A tyrosine on a strand, two places along from a valine and next to a lysine, marked the binding site on the delta subunit of F0F1 ATP synthase from Candidatus Borkfalkia. A helix and short loops completed the site. The binder was a nanobody of 126 residues, numbered here sequentially along its chain. All structures and binding outcomes were computed, and none was measured.

The target, possibly a single domain of the subunit: MNTHGEETARVILARKPDADIVEKITAFTHSRGCTKVKYVIDPKIIGGIIIYIGDVIYDGSVRSRLENIKHSL

The starting nanobody: EVQLLESGGGLVQAGDSLRLSCAASGRTDSIYAMGWFRQAPGKEREFVAAIIWQVGVTYYADSVKGRFTISRDNAKNTVYLQMNSLKPEDTAIYYCAASLRIPPSSRPRPSQFDYWGQGTQVTVSS

Computed backbone of the complex, before any changes:
Amino acid sequence: MNTHGEETARVILARKPDADIVEKITAFTHSRGCTKVKYVIDPKIIGGIIIYIGDVIYDGSVRSRLENIKHSL
Amino acid sequence: EVQLLESGGGLVQAGDSLRLSCAASGRTDSIYAMGWFRQAPGKEREFVAAIIWQVGVTYYADSVKGRFTISRDNAKNTVYLQMNSLKPEDTAIYYCAASLRIPPSSRPRPSQFDYWGQGTQVTVSS
Repeated sequence: MNTHGEETARVILARKPDADIVEKITAFTHSRGCTKVKYVIDPKIIGGIIIYIGDVIYDGSVRSRLENIKHSL
Repeated sequence: EVQLLESGGGLVQAGDSLRLSCAASGRTDSIYAMGWFRQAPGKEREFVAAIIWQVGVTYYADSVKGRFTISRDNAKNTVYLQMNSLKPEDTAIYYCAASLRIPPSSRPRPSQFDYWGQGTQVTVSS
């Protein structure tokens, strides 16, 4: 359980985001307690996005959370 | 642990262009975003432009959209502010700023930036 506010989210994207996508990722990662974000572009990922926060993985196959991000495009 | 050095300011006429540079040094691999703020005499420091370092996404204040362009050179750890169609209202000290953390919104405020340069004066005469 993370009790400090310096968690770094690692965000893997299939392609470069636009400003709207960055804003939605920022809101999501901030709501999870992250104060820092690192982006990696990897065209090989399935689902378009993977987010690592500590030991927890959020990817495109976890539809309810990541679909809300994608849908808000 | 990040040092920022602005350059390129000066005195110009309305309608002219200037290009500001901000070189970052020190522990620059932790920078999330860099940007520019400005402060006119008697006013508070206001947001001008920012760029998310790793992905190149840019943001602009409404007052400068279409006239100013922020860009970066990753190899030199440098951001630029190209200022076209300058107006007397653009007269201010321009500050480079860097943030190590994600901002809470698309409206950057000075409190969201961790490091600041000393500023470079831009004066636009009519």

In the starting model, the binder's Tyr32, in CDR1, rested against the target's Tyr39. From CDR2, Gln54 hydrogen-bonded to the backbone of Tyr39, while Val55, Val57 and Tyr59 covered a patch running from Pro17 into the helix. Ile102, in CDR3, lay between the target's helix and strand. This design served as the current lead until an edit improved on it.

The first step was V55F, which, per the model, probably impaired recognition of the target. The binder's Val55 had packed against the target's Pro17 and Tyr39, but with phenylalanine there the complex could not be placed with confidence. The ring may have been too bulky for a space that suited a small branched side chain.

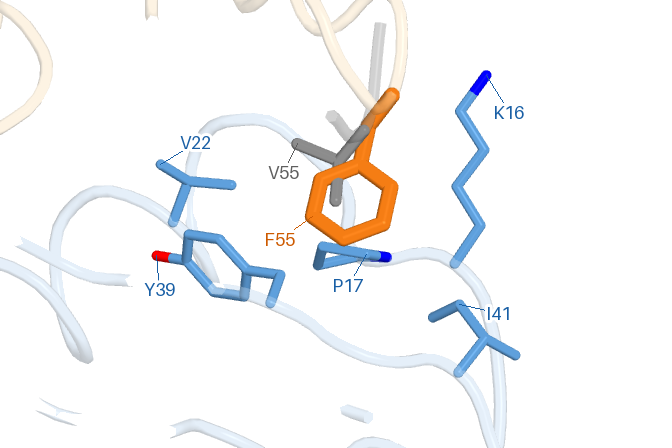
V55F near the target's Pro17, Val22 and Tyr39, with the old side chain gray, the new one orange and target residues blue. Dashes in these pictures mark polar contacts in a single prediction; only those that persist from model to model count as bonds in the text.

With P103Y, in CDR3, predicted binding was essentially untouched. Proline and tyrosine alike only grazed the target's Thr26, so the larger side chain found no new partner. The binder's Tyr32 lost its packing against Tyr39 at no evident net cost, and the edit was not kept.

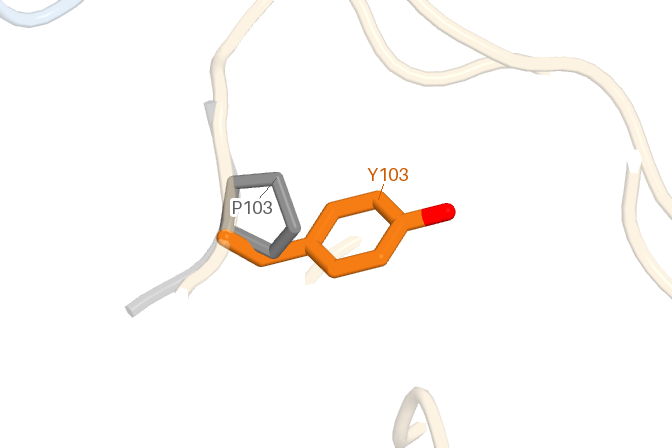
P103Y, with no target residue close enough to be drawn.

Taken on its own, Y32L appeared to disfavor binding in the model. The binder's tyrosine had lain against the target's Tyr39, whereas leucine yielded no dependable pose. Leucine is hydrophobic but lacks the flat ring and hydroxyl, either of which might have mattered.

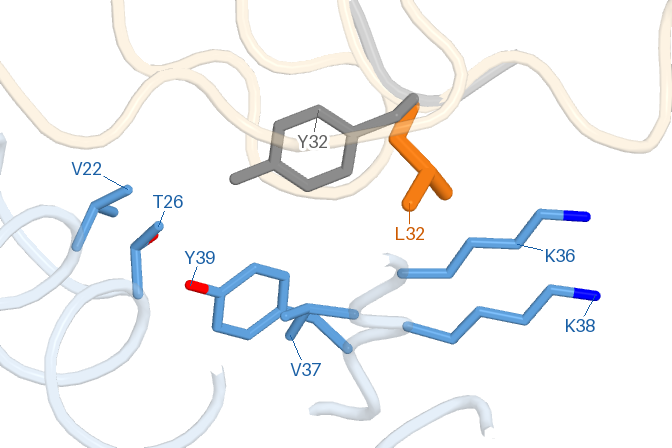
Y32L beside the target's Val22, Thr26, Val37 and Tyr39.

The next edit was Y32H, and the predicted hold on the target was looser. Histidine retained an aromatic ring where tyrosine had met the target's Tyr39, yet the pose again became uncertain. A shorter, more polar ring was apparently no substitute.

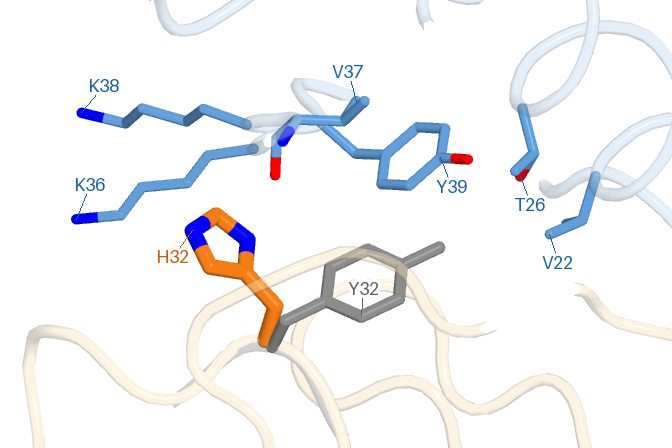
Y32H beside the target's Val22, Thr26, Val37 and Tyr39.

Computed affinity following Y32V turned out lower. Valine offers much less reach than the tyrosine that had touched the target's Tyr39, and no reliable arrangement emerged. All three replacements were smaller than tyrosine, suggesting that this position needed its length, its hydroxyl or both.

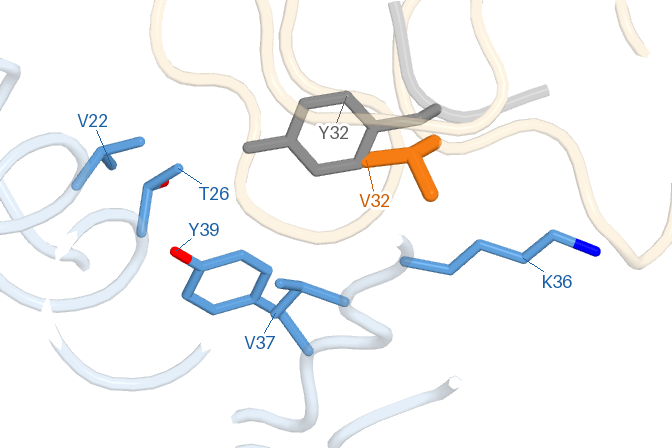
Y32V beside the target's Val22, Thr26, Val37 and Tyr39.

According to the model, V57N probably impaired recognition. The binder's Val57 had nestled against the target's Pro17, Asp18, Ala19 and Val22, and the asparagine variant had no trustworthy pose. This patch was largely nonpolar, so an amide would plausibly give up water there without finding good hydrogen-bond partners.

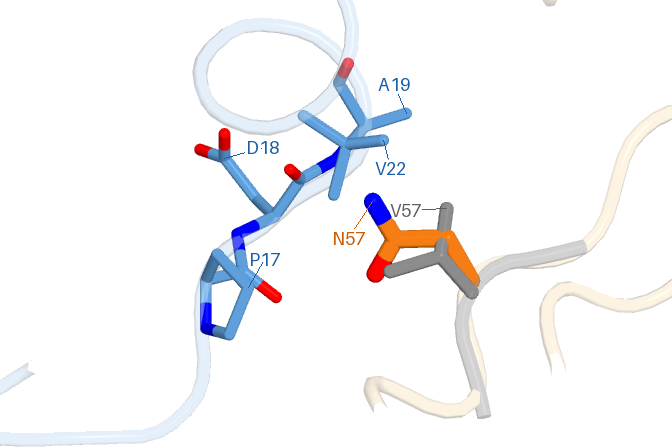
V57N laid onto the earlier design's pose, with the target's Pro17, Asp18, Ala19 and Val22.

If S106G were made, the calculation indicated, binding would probably stay much the same. The serine, in CDR3, had only brushed the target's Glu23, and glycine made no lasting contact. The binder's Ile102 gained packing on Cys34 and its Pro104 on His30, while its Tyr32 lost packing on Tyr39. These shifts brought no net benefit, and the current lead stood.

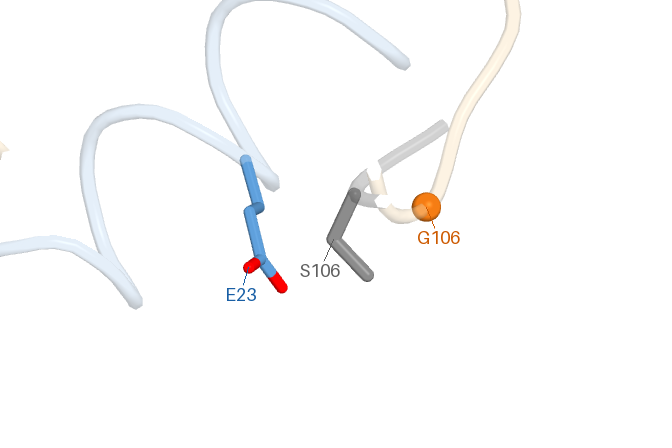
S106G near the target's Glu23.

S106A, taken alone, also appeared neutral for predicted binding. Alanine skimmed the target's Glu23 just as serine had. Since neither replacement mattered, the serine hydroxyl probably contributed little at this edge of the interface, and the edit was set aside.

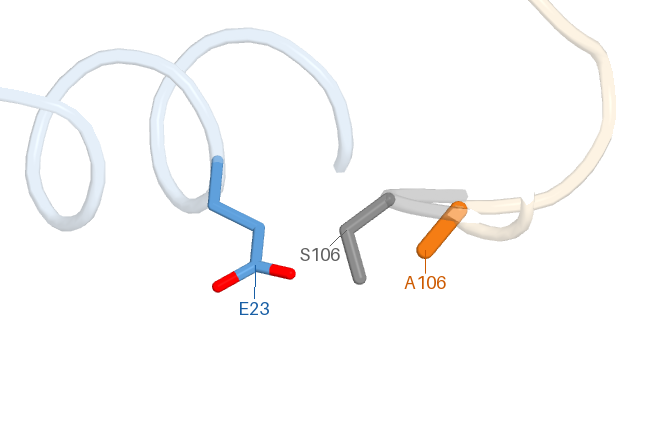
S106A near the target's Glu23.

The following step, R101W, loosened the binder's predicted hold. Arg101, in CDR3, had made only glancing contact with the target's Thr35 and Lys36, yet tryptophan left the docking uncertain. Such light contacts did not explain the loss, although a rigid indole might have disturbed the neighboring Ile102.

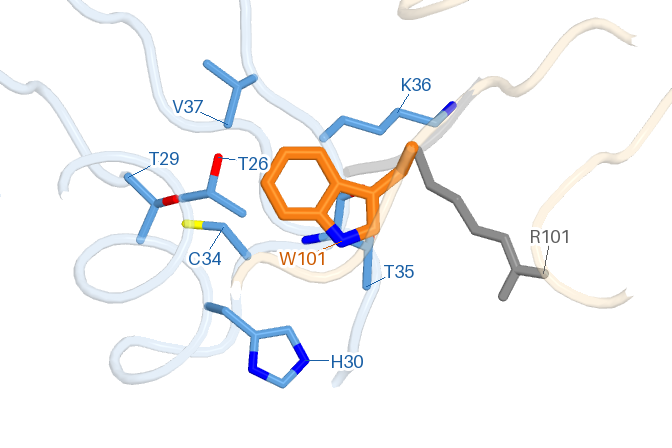
R101W laid onto the earlier design's pose, with the target's His30, Thr35, Lys36 and Val37.

Predicted affinity after G56P came out lower. The binder's Gly56 had scarcely reached the target's Lys16, and the proline variant could not be positioned reliably. Glycine allows backbone angles that proline forbids, so the edit may have distorted the CDR2 turn carrying Val55 and Val57.

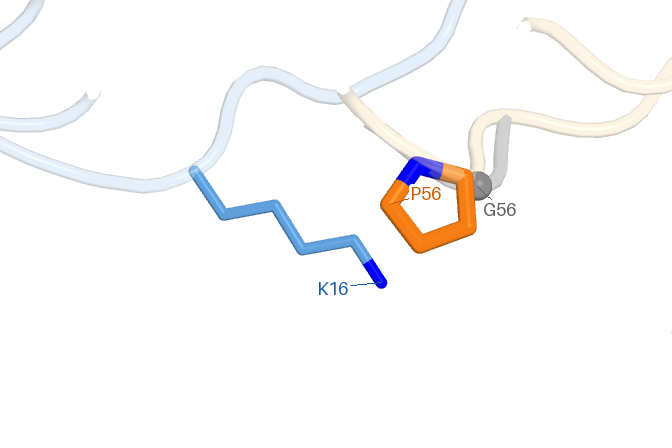
G56P near the target's Lys16.

Per the model, V57S probably weakened recognition of the target. Valine's packing on the target's Pro17, Asp18, Ala19 and Val22 gave way to an unresolved pose. With serine and asparagine both faring poorly, the likely requirement here was a nonpolar side chain.

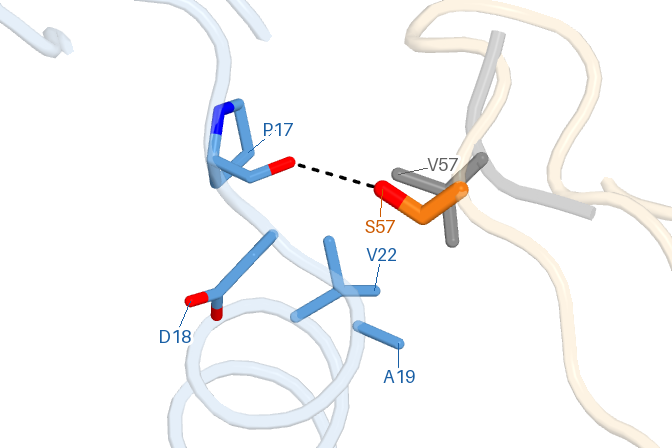
V57S against the target's Pro17, Asp18, Ala19 and Val22.

With P103F, predicted binding was greatly improved, and the variant became the current lead. Phenylalanine, like proline, only grazed the target's Thr26. Elsewhere the binder's Gln54 gained packing on Lys38, and its Tyr32 lost packing on Tyr39. These contacts hardly accounted for so large a gain. An effect on the shape of CDR3 was possible, though it would have to be sensitive to a single hydroxyl, since tyrosine had brought no benefit.

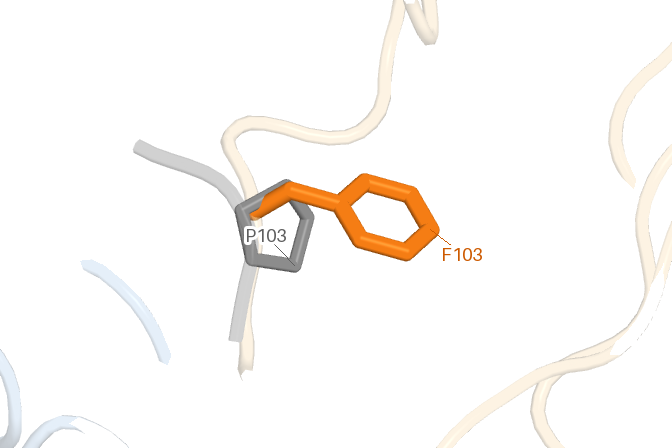
P103F, with no target residue close enough to be drawn.

On its own, I102L appeared to disfavor binding strongly in the model. Leucine kept isoleucine's packing on the target's His30, Thr35, Lys36 and Val37, along with the backbone hydrogen bond to Thr35. It lost Thr26, however, and the binder's Gln54 no longer packed on Lys38. The two side chains are isomers, so the result pointed to shape: isoleucine's branch near the backbone probably helped it span helix and strand.

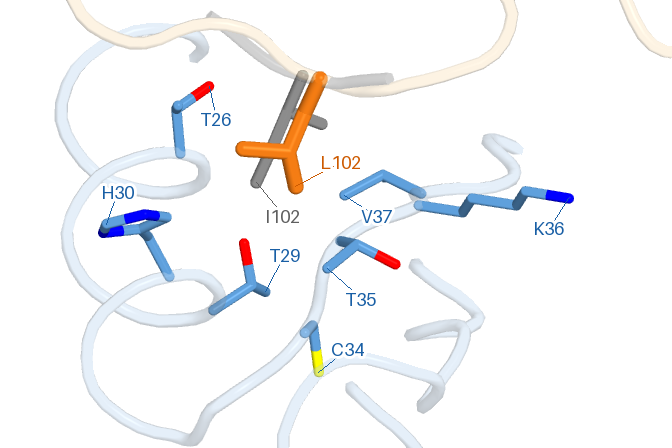
I102L among the target's Thr26, His30, Thr35, Lys36 and Val37.

The next edit, Q54D, tightened the predicted hold and was carried forward alongside P103F. Glutamine had packed on the target's Lys38 and Tyr39 and hydrogen-bonded to the Tyr39 backbone. Aspartate preserved both interactions with Tyr39 and formed a salt bridge with Lys38. The gain most likely came from placing a negative charge beside a positive one without sacrificing the existing hydrogen bond.

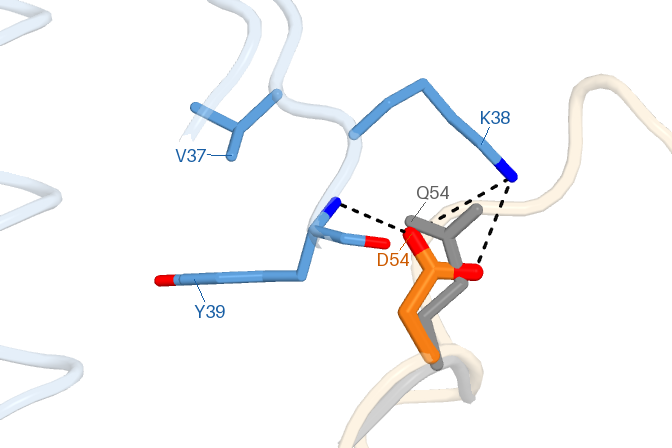
Q54D beside the target's Val37, Lys38 and Tyr39.

Modelled affinity following P104S was about unchanged, and the edit was not adopted. Both proline and serine lay at the fringe of the target's Glu23, so CDR3 seemed not to depend on a rigid ring here. The binder's Ile52, which packed on Tyr39 in the current lead, lost that contact without apparent penalty.

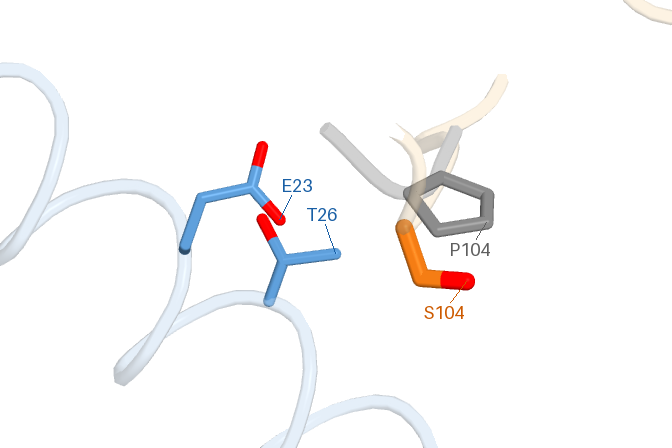
P104S near the target's Glu23 and Thr26.

F103K, by the model's account, probably impaired recognition severely. Lysine made the same marginal contact with the target's Thr26 as phenylalanine, so the contacts again offered no explanation. Phenylalanine's advantage over proline, tyrosine and lysine suggested that a large, wholly nonpolar side chain served some role within the binder itself.

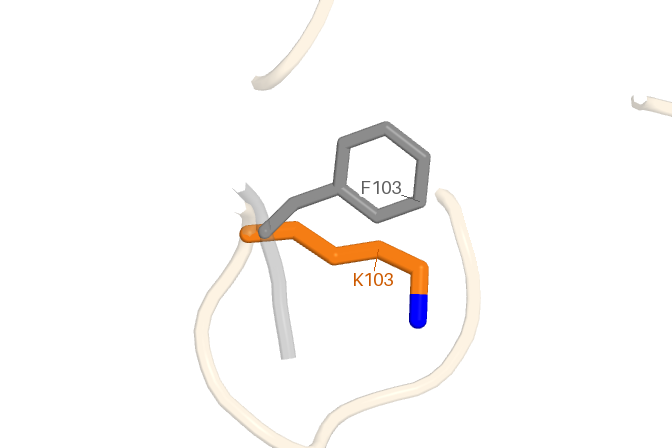
F103K, with no target residue close enough to be drawn.

If Y32W were made, predicted binding would be badly compromised. In the current lead, the binder's Tyr32 lightly touched the target's Val22, Thr26, Val37 and Tyr39. Tryptophan packed on Val37 alone, and the binder's Ile52 lost its contact with Tyr39. A larger ring thus did not help where smaller side chains had also suffered, implying a rather exact need for tyrosine's shape or hydroxyl.

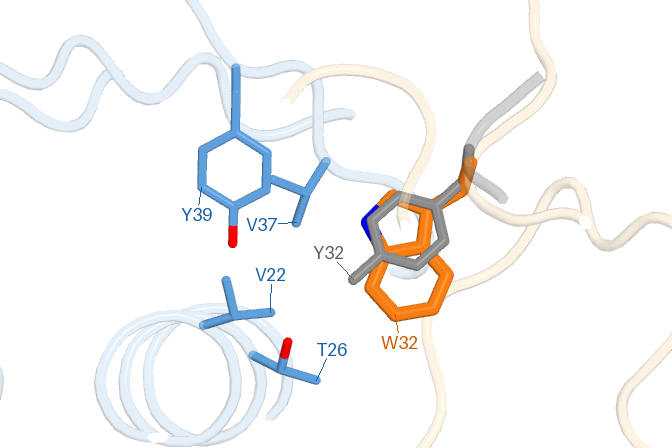
Y32W among the target's Val22, Thr26, Val37 and Tyr39.

Considered by itself, Y59L appeared to be neutral for computed binding. The binder's tyrosine had packed on the target's Ala19, which leucine only just reached, and Ile52 again lost its packing on Tyr39. Close contact with Ala19 therefore seemed dispensable, but the edit offered no gain and tyrosine stayed.

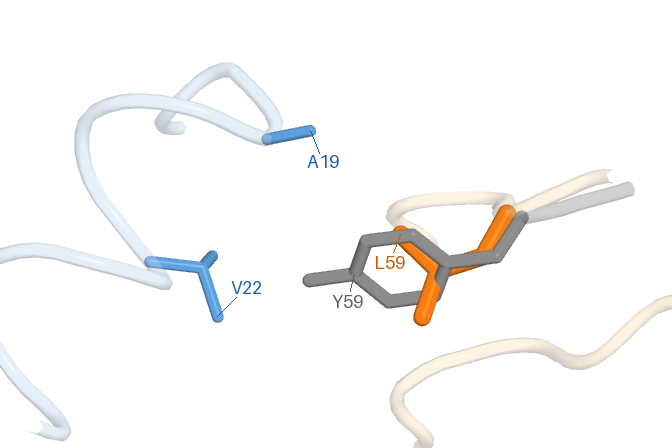
Y59L near the target's Ala19 and Val22.

The edit S105E made the predicted hold tighter and joined the current lead. The binder's Ser105 had made a backbone hydrogen bond to the target's Glu23. Glutamate instead packed on Val22 and Thr26 and hydrogen-bonded to Thr26, while Ile52 lost its packing on Tyr39. The longer side chain probably helped by laying its methylene groups along the helix and offering a polar tip to the threonine, despite the like charge of Glu23 nearby.

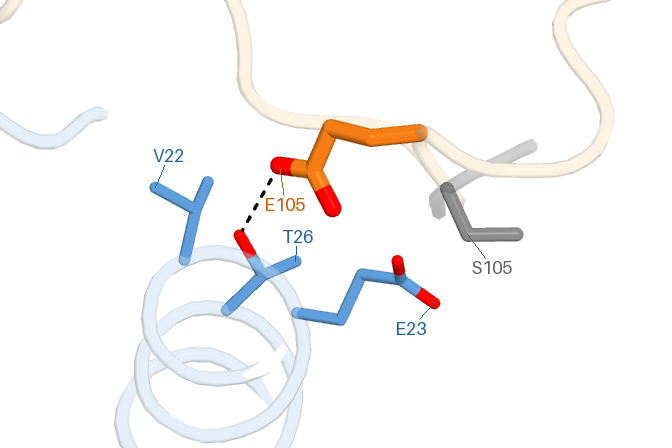
S105E against the target's Val22, Glu23 and Thr26.

The best design overall carried Q54D/P103F/S105E. It had a confidently modelled interface and was predicted to bind far better than the starting nanobody.

Its sequence: EVQLLESGGGLVQAGDSLRLSCAASGRTDSIYAMGWFRQAPGKEREFVAAIIWDVGVTYYADSVKGRFTISRDNAKNTVYLQMNSLKPEDTAIYYCAASLRIFPESRPRPSQFDYWGQGTQVTVSS

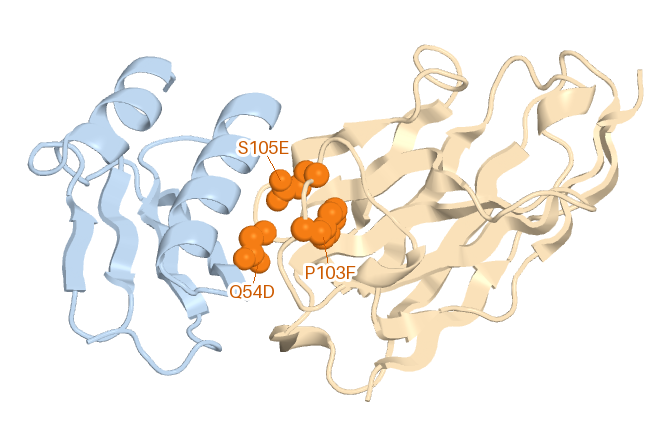
The whole final complex, with the target pale blue, the binder pale orange and the side chains that differ from the start as orange spheres.

In this complex, the binder's Tyr32 hydrogen-bonded to the target's Thr26 and packed on Val37, a possible clue to why it had been so hard to replace. The binder's Asp29 made a backbone hydrogen bond to Lys38, Arg101 packed on Lys36, and Tyr59 lay against Ala19 and Glu23, hydrogen-bonding to the Ala19 backbone.

The predictions favored a binder that gripped helix and strand together. Isoleucine at binder position 102 filled the space between the target's Thr26, His30 and Val37, with tyrosine at 32 also bridging the two elements. Valines at 55 and 57 suited the nonpolar surface around the target's Pro17, Ala19, Val22 and Tyr39. Acidic side chains helped where they had specific partners: aspartate at 54 for the target's Lys38, and glutamate at 105 for its Thr26. Phenylalanine was preferred at 103, although it hardly met the target.

Binder positions 59, 104 and 106 tolerated the edits tried. The predictions argued against polar residues at 57, bulky rings at 55 and 101, proline at 56, lysine at 103, every tested replacement of Tyr32, and even the seemingly mild exchange of Ile102 for leucine.